Student: Which surface of RepB, the bacterial plasmid replication protein, does this nanobody cover? Here are the starting sequences.

Target: MRLKMLKELFSAGVLRGATVIPSGNDQSAWKLMVHKLSGESVAVTVAAKPEDKIYIRLNAALMDAHRLGFRDVAVQLPEEFEREDSQRTGPLR

Nanobody: QVQLQESGGGLVQAGGSLRLSCAVSGITVSGNDMYWYRQAPGKQRELVAIILSDGFTGYADSAKGRFTISRDNTKNTVYLQMDNLKPEDTAVYYCNANSGGRDYWGQGTQVTVSS

In silico complex, binder last:
Amino acid sequence: MRLKMLKELFSAGVLRGATVIPSGNDQSAWKLMVHKLSGESVAVTVAAKPEDKIYIRLNAALMDAHRLGFRDVAVQLPEEFEREDSQRTGPLR
Amino acid sequence: QVQLQESGGGLVQAGGSLRLSCAVSGITVSGNDMYWYRQAPGKQRELVAIILSDGFTGYADSAKGRFTISRDNTKNTVYLQMDNLKPEDTAVYYCNANSGGRDYWGQGTQVTVSS
């Protein structure tokens, strides 16, 4: 679901929470899940496409949750969790 | 295939009531989240009310306490009961569904509230 629509749903009081989850690939990437009061959960999508938005940095997912209106956000950590820039070769810039 | 048709708009005095209807075909109202939007001239379209697929309802602040969204699954129809209408409620009201990654819109129904 697009961010614009989720903002409207937040304002209408039909959302109960948001959770950042691992994307399920072998890179450190994230999805933002939004929970409806019905018990259904939906992923934030790319604005022009029905595909899930993939966040390379955890902070980017948290910023979108904040933009929606959330102030408490759950994060599901993967079993193997490393600092986002750990094990990179070359300068950390 | 998916069609949304609004009806029940018109001219009403401030403090009056109207009931809007949205007849739906091609999808089921019970299987989808259903929405009412409105758009006043020169303004952006805004959410008014939502009914979730399981029947849970939500409202924009401007509609809370005055408007009620409901549905009749046997008629495949969504309703917006509008009470205590105000001139600022004057707008075209649209029924909407998001199903299968597509947005479906009705043509809209005009609501005009005179003082």
């Amino acid at each position: 679901m697009r961010l614009k629509m989720l903002k409207e749903l937040f304002s209408a009081g039909v959302l109960r929470g948001a959770t950042v989850i691992p994307s399920g690939n072998d890179q450190s990437a994230w999805k933002l899940m939004v929970h409806k009061l019905s018990g259904e959960s939906v992923a934030v999508t790319v604005a022009a496409k029905p595909e899930d938005k993939i966040y390379i940095r955890l902070n980017a997912a948290l910023m979108d949750a904040h933009r929606l209106g959330f102030r408490d956000v759950a994060v599901q950590l993967p079993e193997e969790f490393e600092r986002e820039d750990s094990q990179r070769t070359g300068p950390l810039r | 295939q998916v069609q949304l048709q609004e009806s029940g708009g018109g001219l009403v005095q401030a403090g009056g009531s109207l009931r809007l209807s949205c007849a739906v075909s091609g999808i089921t109202v019970s299987g989808n989240d259903m929405y009412w939007y409105r758009q006043a001239p020169g303004k952006q379209r805004e959410l008014v009310a939502i009914i979730l697929s399981d029947g849970f309802t939500g409202y924009a602040d401007s509609a809370k306490g005055r408007f009620t969204i409901s549905r009749d699954n046997t008629k495949n129809t969504v309703y917006l009961q509008m009470d205590n209408l105000k001139p600022e409620d004057t707008a075209v009201y649209y029924c909407n569904a998001n199903s299968g990654g597509r947005d479906y819109w009705g043509q809209g129904t005009q609501v005009t509230v005179s003082s």

Tutor: It covers one face of a helix near the N-terminus, the loop after it, and a neighboring stretch of strand and loop. Residues are numbered sequentially along each chain, not by an antibody scheme. Every structure and outcome we discuss is a computed prediction, untested by experiment.

Student: With the starting design as the incumbent, what does Leu52Ala in the binder's CDR2 do?

Tutor: It is predicted to weaken binding greatly. Leu52 rests against the target's Lys36 and Ser38, and with alanine no reliable pose emerges. A methyl group probably cannot fill the space that leucine occupies.

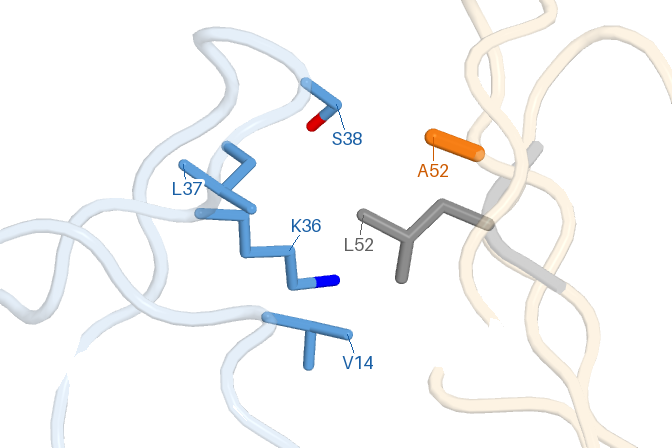
Leu52Ala near the target's Val14, Lys36, Leu37 and Ser38, with the old side chain gray, the new one orange and target residues blue. Here and below, any dashes link polar atoms that lie close in one sampled model; the text counts only contacts that most of the models share.

Student: What about Tyr59Phe, also in CDR2?

Tutor: The mutation is predicted to be neutral, so the incumbent stays. Tyr59 makes a backbone-to-backbone hydrogen bond with the target's Ala12, and phenylalanine keeps it. The missing hydroxyl has no part in that bond.

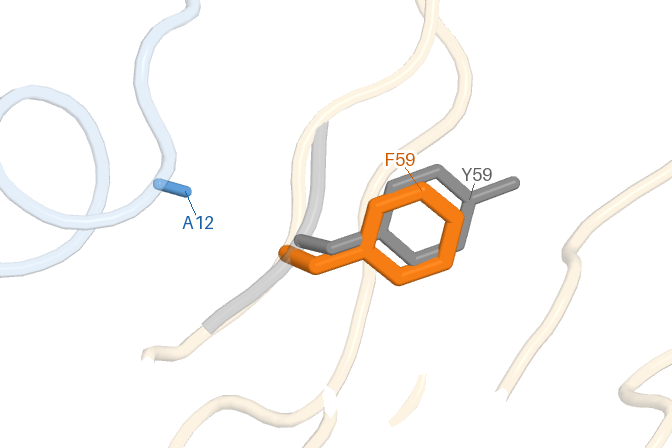
Tyr59Phe beside the target's Ala12.

Student: And Asp33Lys, in CDR1?

Tutor: The calculation strongly disfavors it. Asp33 forms a salt bridge with the target's Lys36, while also lying near the like-charged Glu40. Lysine might seem a good partner for Glu40, but the mutant has no dependable binding mode. Presumably, trading the salt bridge for repulsion from Lys36 costs more.

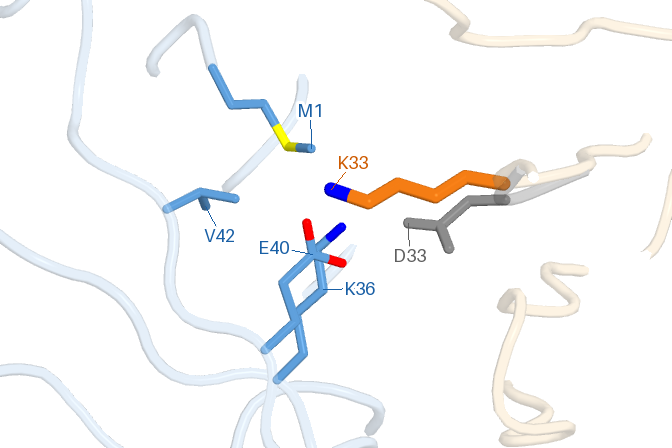
Asp33Lys laid onto the incumbent's pose, with the target's Met1, Lys36, Glu40 and Val42.

Student: How does Leu52Lys fare?

Tutor: The predicted effect is strongly negative. Leucine's packing against the target's Lys36 and Ser38 gives way to an uncertain complex. Lysine has length, but it lacks leucine's branched shape and would put a positive charge beside another.

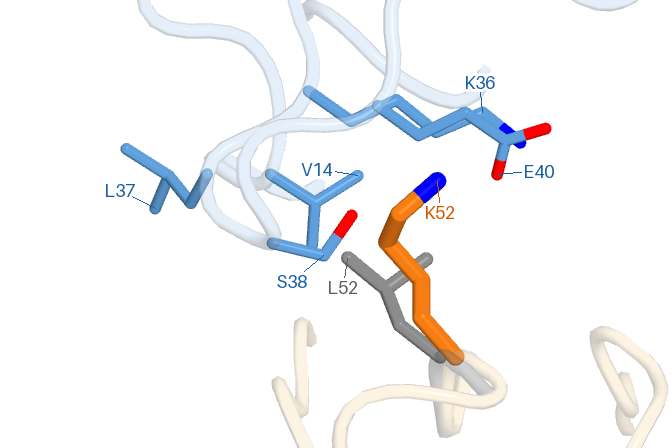
Leu52Lys laid onto the incumbent's pose, with the target's Val14, Lys36, Leu37, Ser38 and Glu40.

Student: What happens with Tyr35Glu, in CDR1?

Tutor: It is predicted to be highly deleterious. The Tyr35 ring lies against Met5 on the target's helix, whereas the glutamate mutant cannot be placed with confidence. A carboxylate is likely a poor substitute for a broad ring against methionine's nonpolar side chain.

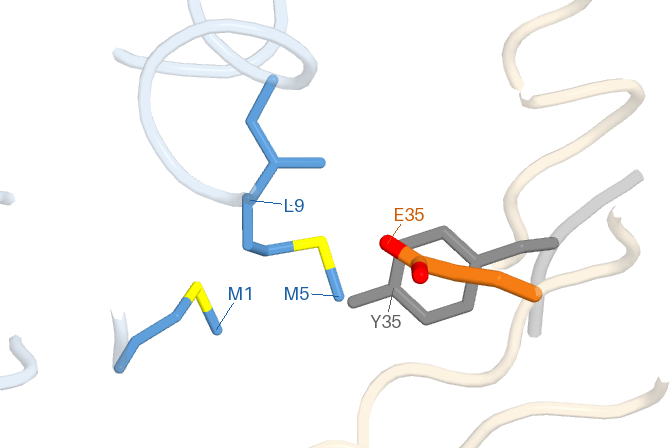
Tyr35Glu with the target's Met1, Met5 and Leu9.

Student: What does Gly58Phe do in CDR2?

Tutor: It is predicted to weaken binding sharply. Gly58 only grazes the target's Ala12 and Val14, and phenylalanine leaves the nanobody without a settled pose. Such light contact need not mean there is room for a ring.

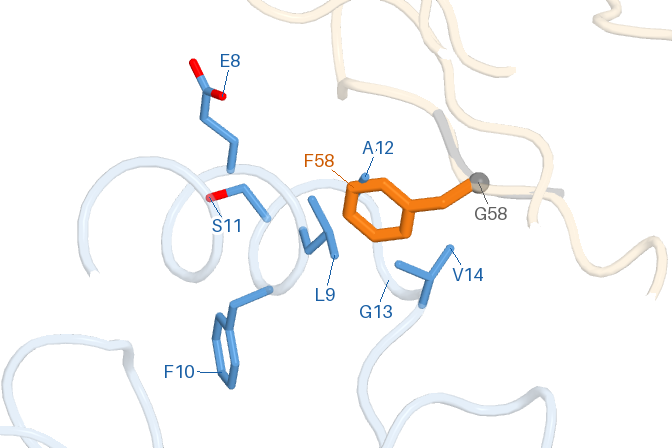
Gly58Phe laid onto the incumbent's pose, with the target's stretch from Glu8 to Val14.

Student: And Gly58Ala?

Tutor: This is also heavily disfavored by the calculation. Just adding a methyl near the target's Ala12 and Val14 makes the pose unreliable. Either the chains approach too closely for a side chain, or the backbone needs a shape that glycine adopts most easily.

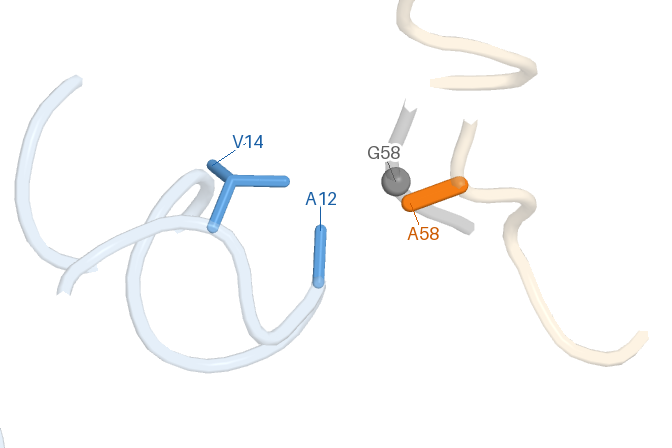
Gly58Ala beside the target's Ala12 and Val14.

Student: What comes of Leu52Glu?

Tutor: Its predicted effect is large and negative. Glutamate could in principle pair with the target's Lys36, which leucine packs against, yet no convincing complex forms. With both charges faring badly, this spot seems to call for a nonpolar group.

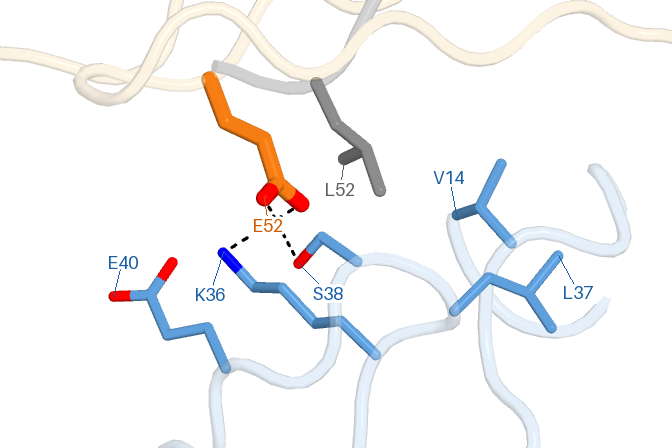
Leu52Glu among the target's Val14, Lys36, Leu37, Ser38 and Glu40.

Student: How about Asp54Asn, in CDR2?

Tutor: It is predicted to strengthen binding greatly, and this mutant becomes the incumbent. Asp54 simply rests on the target's Ser38. Asparagine keeps that contact and adds a hydrogen bond to the backbone of the target's Leu37. The two side chains are similar in size, but the amide is uncharged and can donate a hydrogen bond, which plausibly explains the gain.

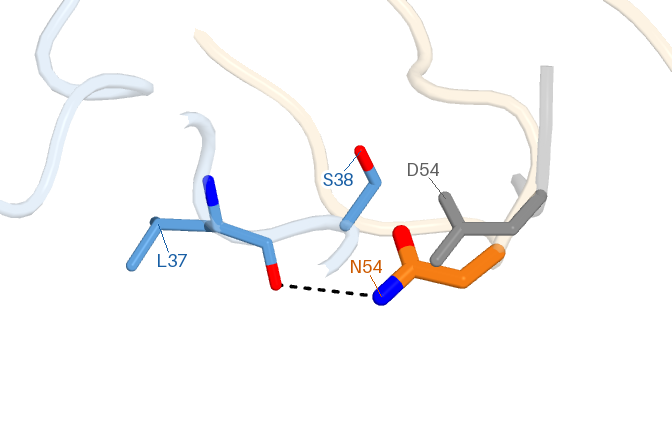
Asp54Asn beside the target's Leu37 and Ser38.

Student: With Asn54 in place, what does Gly58Tyr do?

Tutor: The calculation disfavors it by a wide margin. Glycine's light touch on the target's Ala12 and Val14 is replaced by an ill-defined pose, as with phenylalanine. A hydroxyl on the ring apparently does nothing to help it fit.

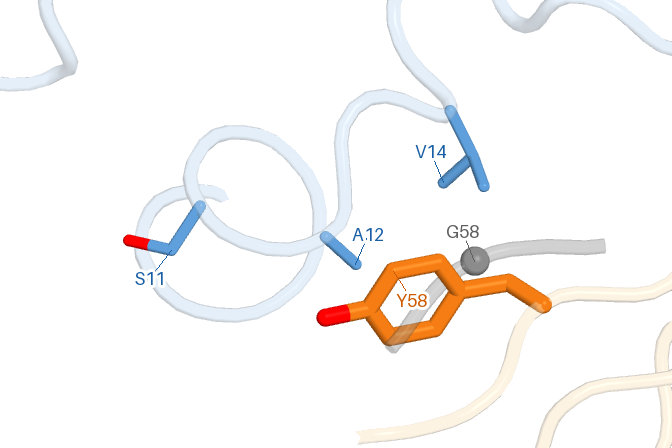
Gly58Tyr with the target's Ser11, Ala12 and Val14.

Student: And Gly58Ser?

Tutor: It is predicted to be very deleterious. Serine does form a hydrogen bond to the backbone of the target's Ala12, which glycine only brushes, but the nanobody shifts its pose. The new bond probably comes at the expense of the wider fit.

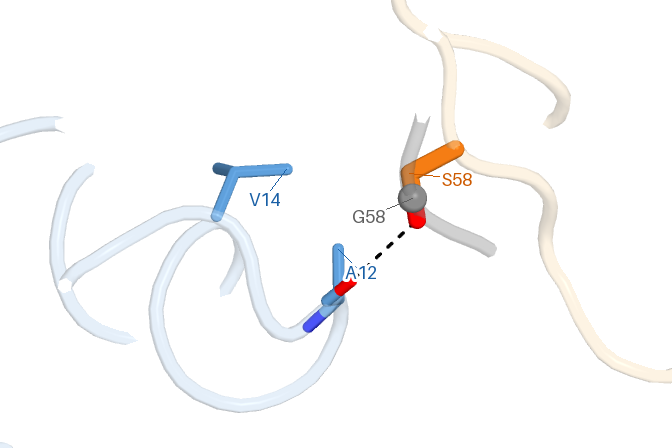
Gly58Ser next to the target's Ala12 and Val14.

Student: What is the outcome for Ile50Tyr, in CDR2?

Tutor: Binding is predicted to weaken severely. In the incumbent, Ile50 sits against the target's Val14, a pairing of compact aliphatic groups. With tyrosine there is no trustworthy pose, perhaps because the ring is too long and rigid for that space.

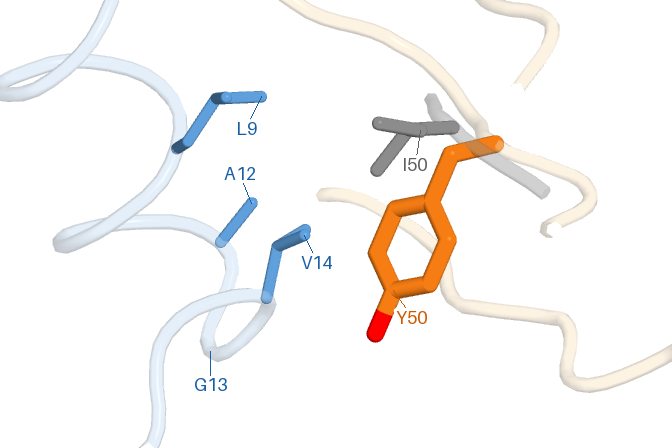
Ile50Tyr with the target's Leu9, Ala12, Gly13 and Val14.

Student: How does Tyr59Met compare?

Tutor: The predicted effect is negligible, and Tyr59 stays. Methionine preserves the main-chain hydrogen bond to the target's Ala12, just as phenylalanine does. Even the ring seems dispensable, which fits a contact made through the backbone.

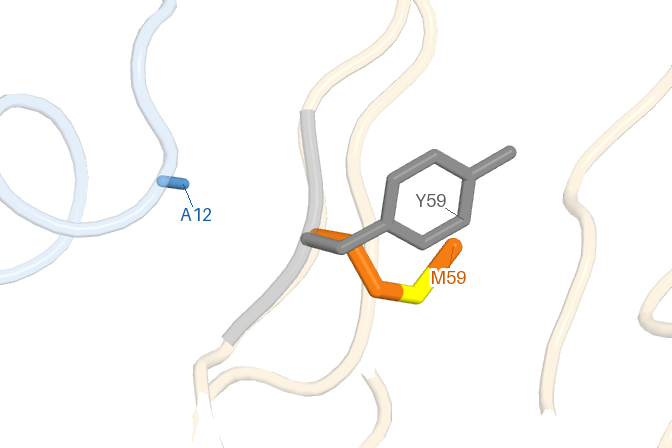
Tyr59Met beside the target's Ala12.

Student: What about Leu52Trp?

Tutor: It is strongly disfavored by the calculation. In the incumbent, Leu52 touches the target's Val14, Leu37 and Ser38. Tryptophan keeps Val14 and Ser38, gives up Leu37, and reaches Leu9 and Lys36.

Elsewhere, the binder's Tyr37 gains a hydrogen bond to the target's Glu8, its Phe56 meets Val14, and its Asp103 forms a salt bridge with Arg2, while its Asn54 stops packing on Ser38. These contacts do not readily explain so large a drop, though the bulky ring may disturb the fit along the target's loop.

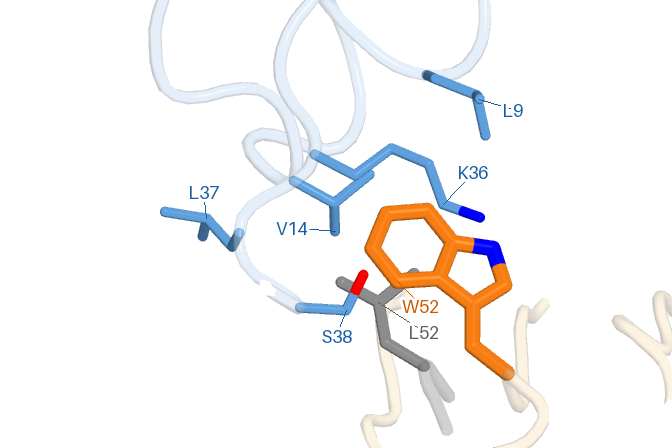
Leu52Trp among the target's Leu9, Val14, Lys36, Leu37 and Ser38.

Student: What does Asn96Phe do in CDR3?

Tutor: The mutation is predicted to be beneficial, and it joins Asn54 in the new incumbent. Asn96 has no persistent contact with the target, whereas phenylalanine packs against Met5 on the helix. The binder's framework residue Tyr37 also comes to rest on the target's Glu8 and hydrogen bonds to it. Methionine's flexible, sulfur-containing chain sits well against aromatic rings, so covering it more fully is a likely source of the gain.

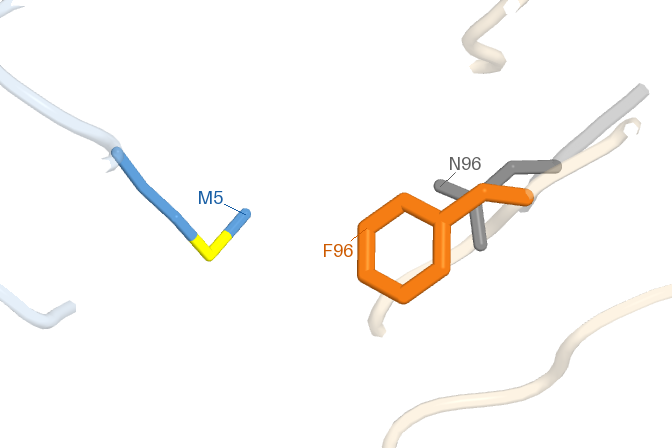
Asn96Phe beside the target's Met5.

Student: And Asn98Tyr, in the same loop?

Tutor: The calculation favors it, so it is carried forward with Asn54 and Phe96. Asn98 makes no lasting target contact, but tyrosine lies against the target's Met1 and Met5. The binder's Tyr35 now also reaches Leu9 and its Asp103 pairs with Arg2, although its Leu52 loses touch with Lys36. The ring seems to extend the nonpolar contact toward the target's N-terminus, with the other gains possibly contributing.

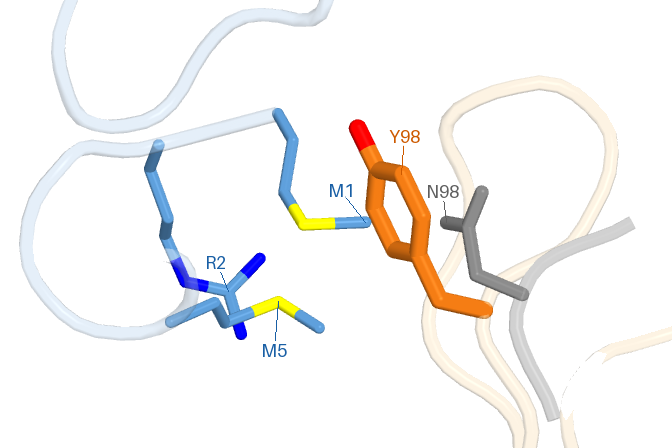
Asn98Tyr with the target's Met1, Arg2 and Met5.

Student: How does Asn54Glu turn out?

Tutor: It is predicted to weaken binding, so Asn54 remains. Glutamate still packs on the target's Ser38 and hydrogen bonds to it, but it loses the bond to the Leu37 backbone and brings a negative charge near Glu40. The binder's Leu52 also trades the target's Leu37 and Ser38 for Lys36, and its Phe56 picks up Ser38. Since asparagine outperforms both aspartate and glutamate, an uncharged hydrogen bond donor appears to suit this position.

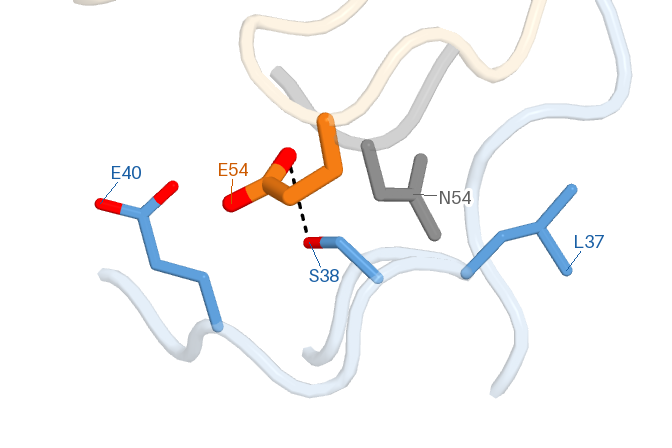
Asn54Glu with the target's Leu37, Ser38 and Glu40.

Student: Which design comes out best overall?

Tutor: The one carrying Asp54Asn, Asn96Phe and Asn98Tyr. It is predicted to bind far more strongly than the starting design, and its interface is modelled with confidence.

Final sequence: QVQLQESGGGLVQAGGSLRLSCAVSGITVSGNDMYWYRQAPGKQRELVAIILSNGFTGYADSAKGRFTISRDNTKNTVYLQMDNLKPEDTAVYYCFAYSGGRDYWGQGTQVTVSS

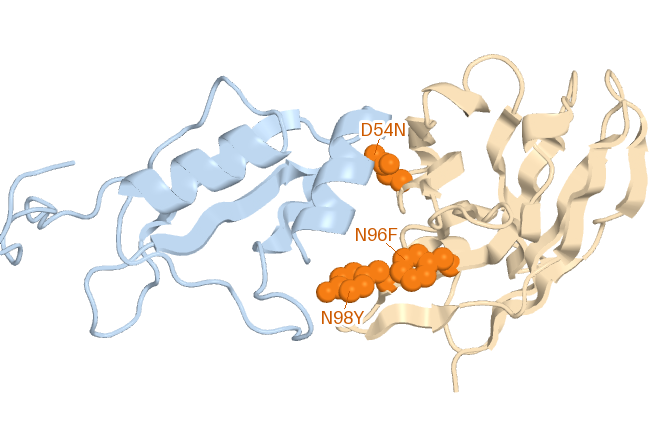
The whole final complex, with the target pale blue, the binder pale orange and the side chains that differ from the start as orange spheres.

Student: So what does this target want from a binder?

Tutor: The predictions favor aromatic cover over the target's N-terminal region. The binder's Tyr35, Phe96 and Tyr98 gather around Met5, with Tyr35 also reaching Leu9 and Tyr98 reaching Met1. Nearby, the binder's Tyr37 and Leu47 meet the target's Glu8, and its Asp103 pairs with Arg2, though these positions are not tested by mutation.

Around the target's Leu9, Val14, Leu37 and Ser38, they favor medium-sized aliphatic side chains, as in the binder's Ile50 and Leu52, with its untested Phe56 alongside. The preferred polar partners are a neutral amide at binder position 54 for the target's Leu37 backbone, and an acid at binder position 33 for Lys36. Binder position 58 does best as glycine, while 59 tolerates phenylalanine or methionine, apparently because it works through its backbone.

In the binder, the predictions argue against a side chain at 58, tyrosine at 50, and a much smaller, much larger or charged residue at 52. They also disfavor lysine at 33 and an acid at 35 or 54. An added contact is no guarantee of improvement, as Ser58 and Trp52 show, and the favored mutations are those that add contacts while largely preserving the existing fit.